The target is a pyridoxamine 5'-phosphate oxidase N-terminal domain-containing protein from the Terrabacteria group.

Target sequence: MVAIDTSTDFGKRLLERLHDEEIVWLVTVNRHGVPQPSPVWFHWEQDEVLIFSQPNAPKVRNIATNPAVALHLNSSPHGDDIAILTGTAEVADDAPKVDQVDAFVRKYERGLRSLGMAPEEMAASYSATIRVTIEHVRGW

Starting minibinder: SDFNKEILTVPEAAKLFSDHVRANPDLSDKEIGEVIELLYSKLKNGYQRLFAFQPMSDFLEDYRDN

Predicted structure:
């Protein structure tokens, strides 16, 4: 587990980006040792990231076999705004579902409306909650 | 085929993709990419494309793994 160091400009900005930016890239490793990046919606809280997935998705199976994961945000087109977070993932039966995380629903309100998907509908379909515990952070 | 529809929902696009790939096992990576581009053109915006991409990509990972 790691706290983001808010004494640095990078750490202050990273916290803003984790609250504001909609997409993170989740990288899992499949049974053949091949990294598999996926762009996903996410909820950041303290030293954790919650990702809501369909239960049959390969990312769910991948983390069951190898829990080591990476997350990264999009850089600028010129390679600024680099943020890489590494840690350990699990499917957390004790974690809240989509419609129980008010901050997530508020953050993605426009996206949910565009998809025609109520929070309860997303919770039913994306019922596997992946919890990532962040262990290391780097970037600029 | 349902590829003739001008506008698709996310579930429709994902199902058309998986059905098409299963029905055409000899598609090259280029041809698969062309199908994705076509299906994306029938979705309203980036949110819908993202949520269609996830099951399409998941299907490909599983399909190629078998």
């Amino acid at each position: 587990m790691v706290a983001i160091d808010t004494s640095t400009d990078f750490g202050k900005r990273l916290l803003e980006r984790l609250h504001d930016e909609e997409i993170v890239w989740l990288v899992t490793v499949n049974r053949h040792g091949v990294p598999q990046p996926s762009p996903v919606w996410f909820h950041w809280e303290q030293d954790e990231v919650l990702i809501f997935s369909q239960p049959n998705a390969p990312k769910v199976r991948n983390i069951a076999t190898n829990p080591a994961v990476a997350l990264h945000l999009n850089s600028s087109p010129h390679g600024d705004d680099i943020a890489i977070l590494t840690g350990t993932a699990e499917v957390a039966d004790d974690a809240p579902k989509v419609d129980q995380v008010d901050a997530f629903v508020r953050k993605y309100e426009r996206g949910l409306r565009s998809l025609g998907m109520a929070p309860e509908e997303m919770a039913a379909s994306y019922s596997a909650t992946i919890r990532v515990t962040i262990e290391h952070v780097r970037g600029w | 085929s349902d590829f003739n529809k001008e506008i698709l929902t996310v579930p429709e696009a994902a199902k058309l993709f998986s059905d098409h790939v299963r029905a055409n096992p000899d598609l090259s990576d280029k041809e698969i990419g062309e199908v994705i581009e076509l299906l994306y053109s029938k979705l309203k915006n980036g949110y819908q494309r993202l949520f269609a991409f996830q099951p399409m990509s998941d299907f490909l990972e599983d399909y190629r793994d078998n």

All structures and binding outcomes described here are computed predictions rather than measurements.

The first variant combines N45L, Y47L, Q48Y and D65Q. Binder Asn45 and Gln48 hydrogen-bond to target Ser114, Tyr47 to target Glu22, and Asp65 to target Arg31 and His32. This form of the binder is predicted to grip far less tightly than the starting design, which remains the incumbent. No reliable pose emerges, and no single swap can be blamed.

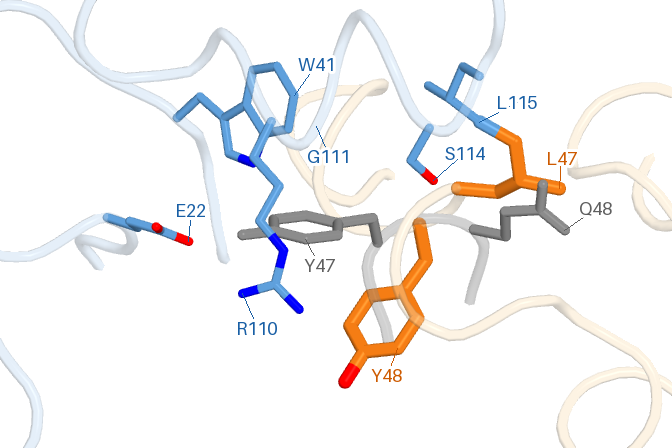
Y47L and Q48Y near target Glu22, Trp41 and Ser114, with old side chains gray, new ones orange and target residues blue. These views use one predicted model apiece and draw its polar contacts as dashes; the text counts only contacts that most of the models share.

E61K reverses the charge of a binder glutamate that touches target Gln36 and Pro58 and hydrogen-bonds to target Asn62. The model suggests that this leaves affinity lower than before. The lysine cannot be placed with confidence, but it may be unwelcome near target Lys59 and Arg61.

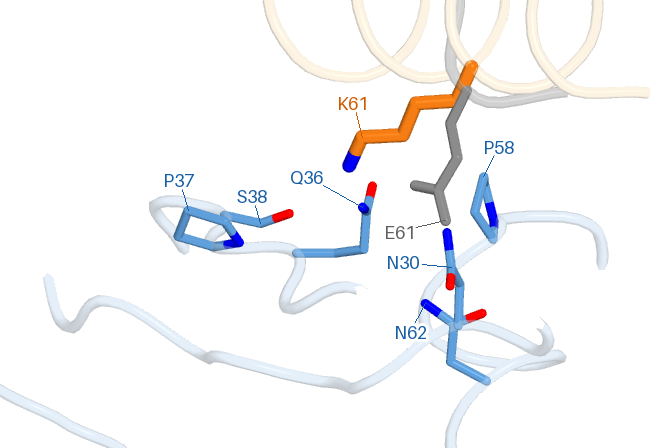
E61K beside target Gln36, Pro58 and Asn62.

F51M replaces a ring on the binder's third helix that nestles among target Trp41, Leu115, Met122 and Tyr126. The swap reads as a loss for predicted binding. Methionine reaches only Leu115 and Tyr126, suggesting that a flexible chain fills this hydrophobic pocket less well than a broad ring.

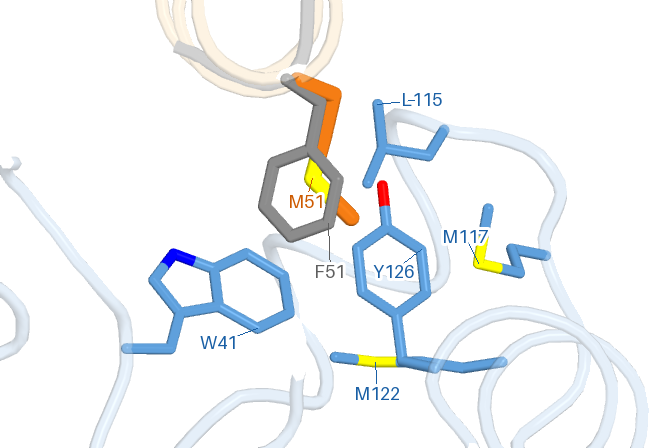
F51M among target Trp41, Leu115, Met122 and Tyr126.

D58L and D65Y replace binder aspartates that form salt bridges with target Lys59 and Arg31, respectively. Introducing them brings a decline in modelled binding. Leu58 rests on target Pro58, Tyr65 only grazes target His32, and other contacts along the helix shift. The lost charge pairs are a likely cause, though their shares cannot be separated.

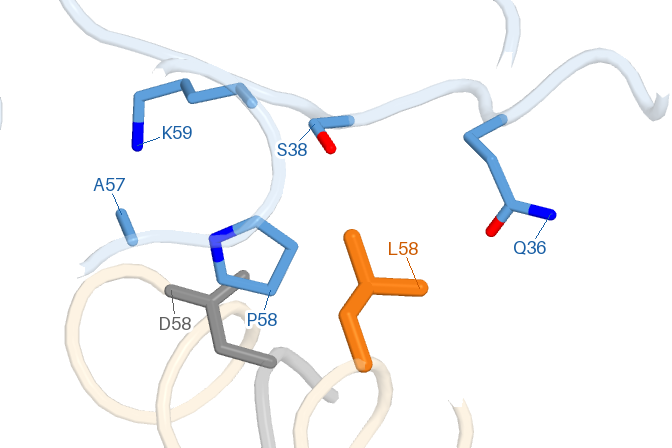
D58L beside target Ala57, Pro58 and Lys59.

P55Q replaces a third-helix proline that scarcely meets target Gln54. It can be called a winner for predicted binding, and becomes the incumbent. The new glutamine hydrogen-bonds to target Tyr126. Removing proline may also steady the helix by restoring a backbone hydrogen-bond donor.

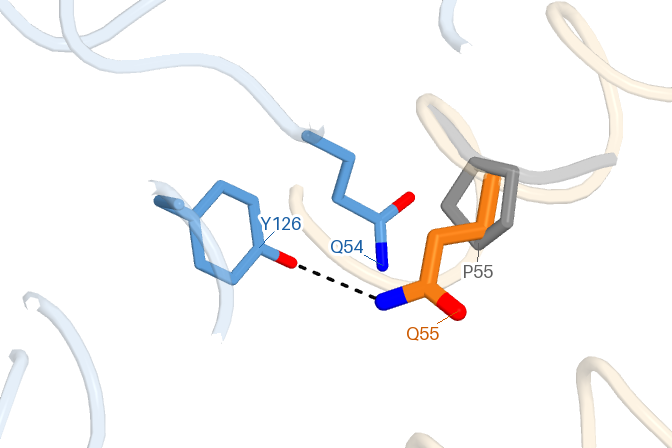
P55Q with target Gln54 and Tyr126.

Y47N removes the binder ring that bonds to target Glu22 and lies against Trp41, Arg110, Gly111 and Ser114. Compared with the incumbent, this variant shows essentially no change in computed affinity, and is not kept. Asn47 touches target Trp41 and Leu115 and hydrogen-bonds to Ser114, which may offset the lost contacts.

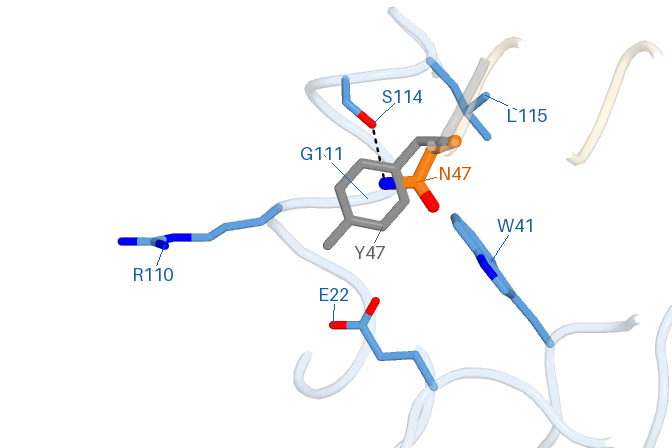
Y47N near target Glu22, Trp41, Ser114 and Leu115.

P11D and Y40R alter the binder's first and second helices, at positions with no lasting target contact. The resulting form is predicted to grip more tightly, and both swaps are carried forward. Neither new residue engages the target, and binder Gln55 loses its bond to target Tyr126, so contacts do not explain the gain. An effect on the binder's own fold is possible.

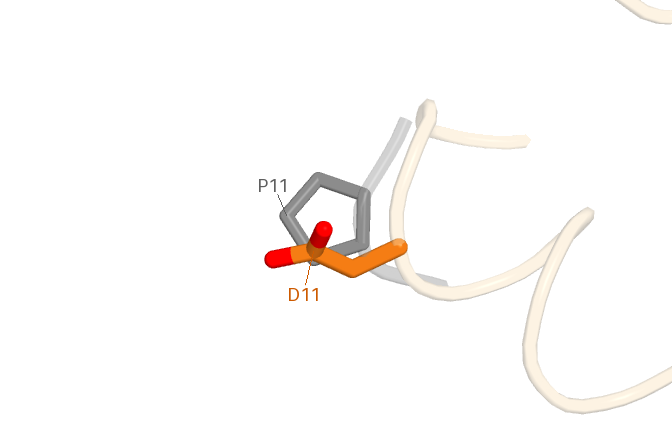
P11D, with no target residue close enough to draw.

V10G and D58M replace binder Val10, which brushes target Leu115, and Asp58, the partner of target Lys59. The model puts affinity far lower than before. Gly10 makes no steady contact, Met58 meets target Ala57 and Pro58 without a salt bridge, and binder Phe51 loses target Trp41 and Met122. Either the missing charge or a glycine-loosened first helix could be responsible.

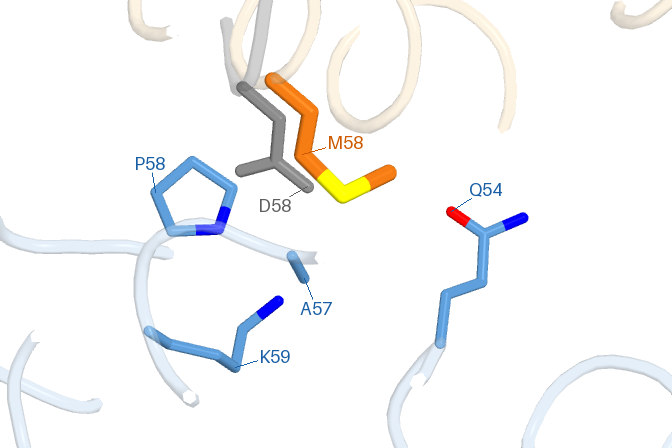
D58M beside target Ala57, Pro58 and Lys59.

The next variant joins D26G, N45D, D62S and R64Y. Binder Asn45 bonds from a loop to target Ser114, and Asp62 touches target Pro58 and pairs with Arg61, while binder Asp26 and Arg64 have no steady partners there. The set amounts to a gain for predicted binding and becomes the incumbent. Asp45 retains the Ser114 bond, Ser62 hydrogen-bonds to Arg61, and Gly26 and Tyr64 stay off the interface. These contacts offer no clear explanation, and no swap can take sole credit.

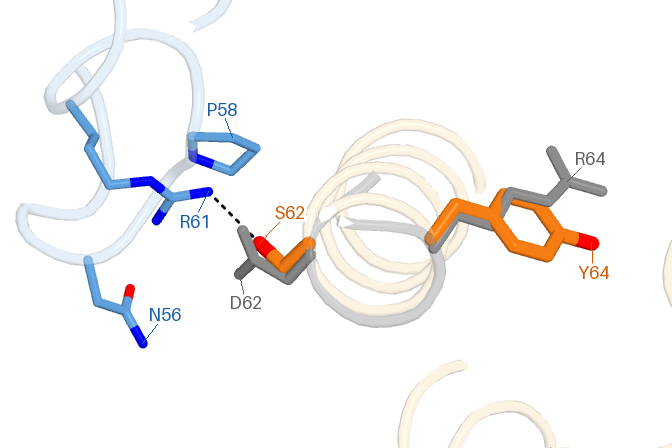
D62S and R64Y with target Asn56, Pro58 and Arg61.

H20Y changes a first-helix histidine that has no regular contact with the target. Introducing it yields no appreciable shift in modelled binding, so the incumbent stands. The tyrosine is equally uninvolved, which probably explains the result.

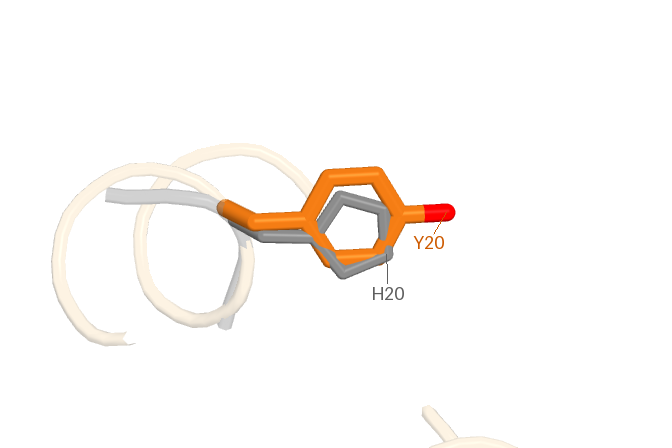
H20Y, with no target residue near enough to show.

Q48W enlarges a binder residue that hydrogen-bonds to the backbone of target Ser114. The swap counts as neutral for predicted binding and is set aside. Trp48 keeps that bond and adds contact with target Leu115, but the extra hydrophobic surface apparently contributes little.

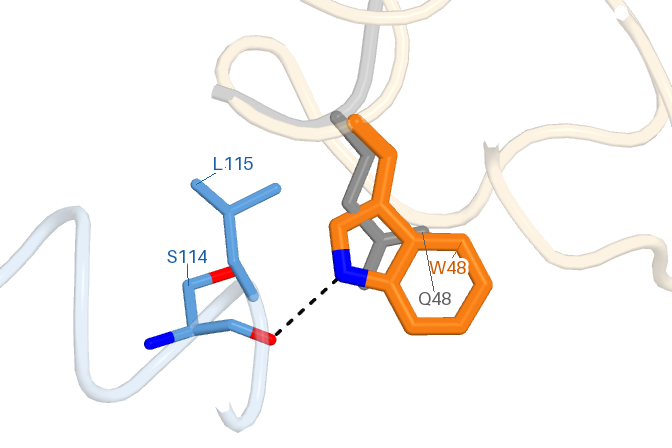
Q48W beside target Ser114 and Leu115.

Q48T puts a short, branched residue in place of the same Ser114-bonded glutamine. Relative to the incumbent, this variant shows a large loss of computed affinity. Thr48 touches target Leu115 but lacks the backbone bond, while binder Asp45 and Tyr47 lose their bonds to target Ser114 and Glu22. Branching at the beta carbon, which helices accommodate poorly, may displace this end of the helix.

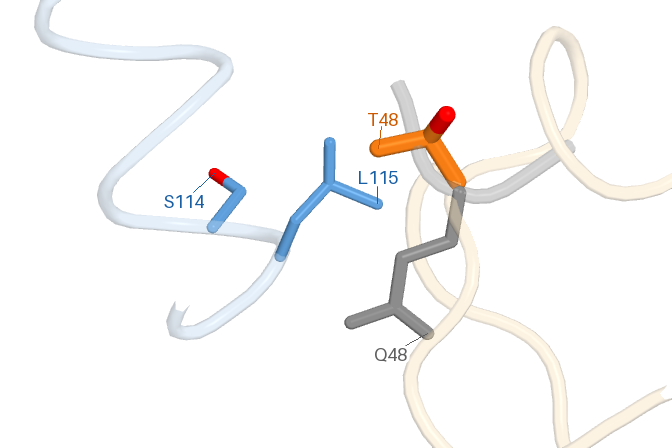
Q48T beside target Ser114 and Leu115.

D58I changes only the binder aspartate that rests on target Pro58 and pairs with Lys59. The D58I form is expected to hold the target far less tightly. Isoleucine contacts target Ala57 and Pro58, but the salt bridge disappears, and binder Leu50, Phe53 and Glu61 shed contacts. A need for negative charge would fit this and the earlier leucine and methionine variants, though branching may add to the cost here.

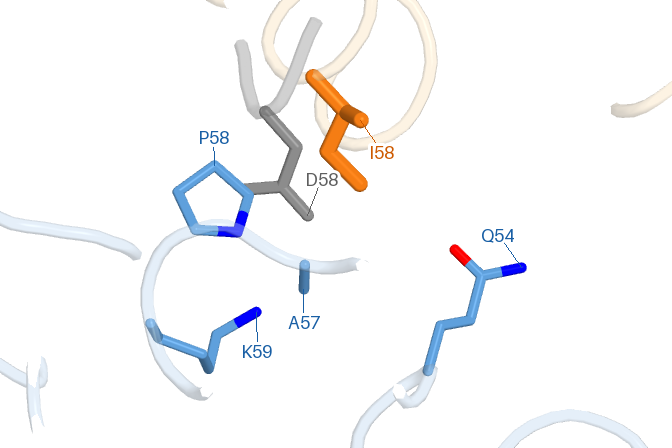
D58I beside target Ala57, Pro58 and Lys59.

R49A and S62D replace binder Arg49, which has no steady target partner, and Ser62, which bonds to target Arg61. The model suggests that affinity stays about where it was, and neither swap is kept. Ala49 remains off the interface, while Asp62 regains target Pro58 and the Arg61 salt bridge. A neutral hydrogen bond seems to serve about as well here.

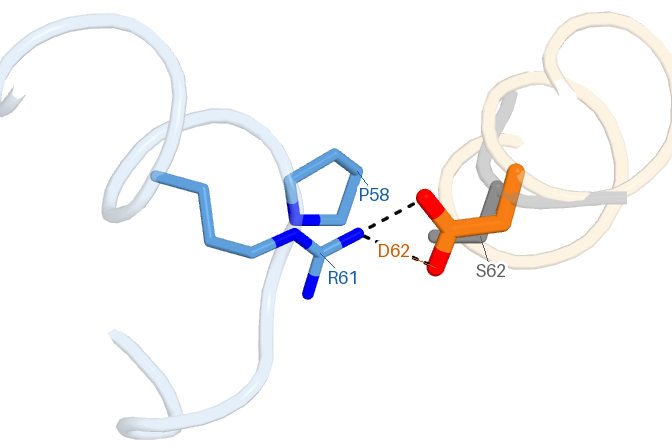
S62D with target Pro58 and Arg61.

Another variant pairs H20Y, away from the interface, with S62D, again replacing the serine bonded to target Arg61. The pair proves a non-event for predicted binding, and the incumbent stays. Tyr20 makes no lasting contact, and Asp62 restores its salt bridge while binder Asp65 loses part of its hold on target Arg31. These effects may cancel, or may simply be small.

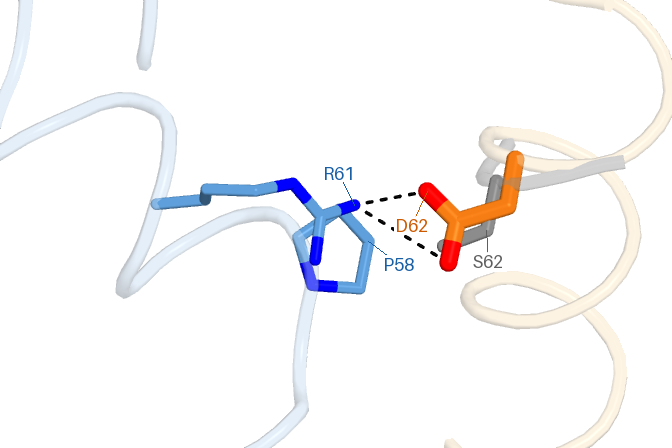
S62D near target Pro58 and Arg61.

Y47M replaces the binder tyrosine that lies against target Trp41 and bonds to Glu22. Introducing it produces a steep decline in modelled binding. Met47 touches target Trp41, Gly111 and Leu115 but forms no hydrogen bond. Since asparagine is tolerated, a polar anchor probably matters more here than the ring itself.

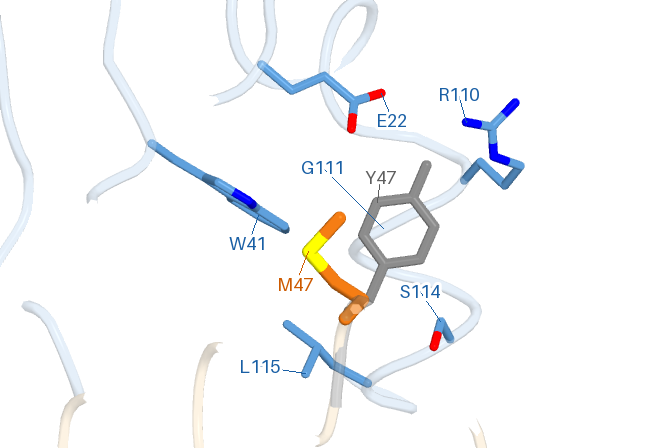
Y47M near target Glu22, Trp41, Gly111 and Leu115.

Q48L exchanges the glutamine bonded to the target's Ser114 backbone for a nonpolar residue. It is best described as neutral for predicted binding, and is not adopted. Leu48 lies against target Ser114 and Leu115 without the bond. That bond thus appears dispensable, which points to shape as the trouble with threonine.

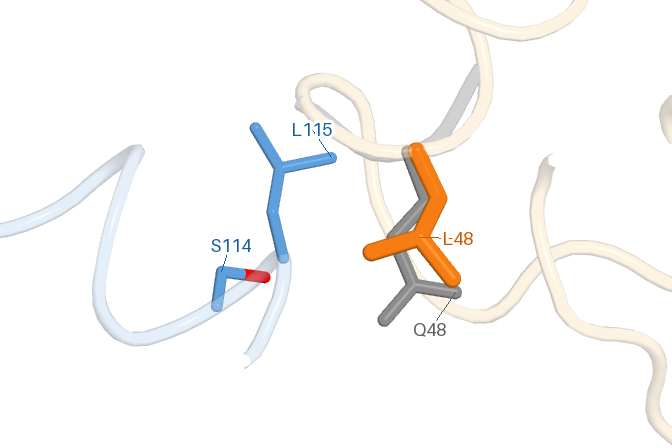
Q48L beside target Ser114 and Leu115.

The best design overall carries P11D, D26G, Y40R, N45D, P55Q, D62S and R64Y. It is predicted to bind far better than the starting design, with a confidently modelled interface.

Final sequence: SDFNKEILTVDEAAKLFSDHVRANPGLSDKEIGEVIELLRSKLKDGYQRLFAFQQMSDFLESYYDN

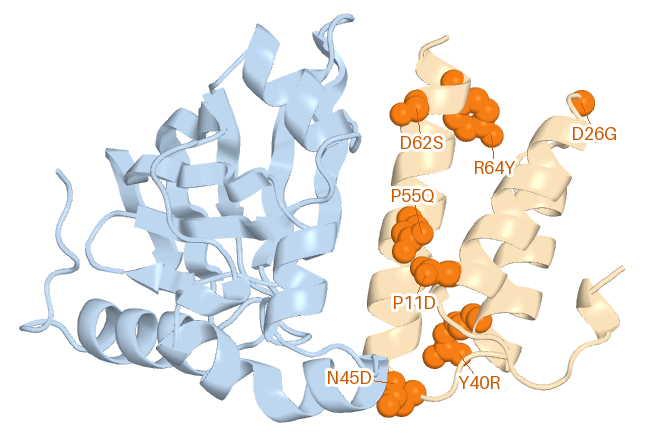
The final complex, with the target pale blue, the binder pale orange and side chains that differ from the start as orange spheres.

The predictions favor a binder whose third helix presents a hydrophobic patch followed by acidic side chains. In the patch, binder Leu50, Phe51 and Phe53 cover the target around Pro39, Trp41 and Leu115. Phenylalanine is preferred to methionine at 51, while the other two positions are untested. Binder position 47 appears to need a hydrogen-bonding side chain, such as tyrosine or asparagine. Position 48 accepts glutamine, tryptophan or leucine beside target Ser114, which binder Asp45 also bonds from the adjoining loop.

Further along, the predictions favor binder Asp58 against target Lys59, Glu61 against target Asn62 and, less certainly because it is never changed alone, Asp65 against target Arg31. Binder position 62 takes serine or aspartate. The choices to avoid are methionine at 47 or 51, threonine at 48, hydrophobic residues at 58 and lysine at 61. Glutamine is favored over proline at 55, and swaps away from the interface can also raise predicted affinity, perhaps by supporting the fold that presents this helix.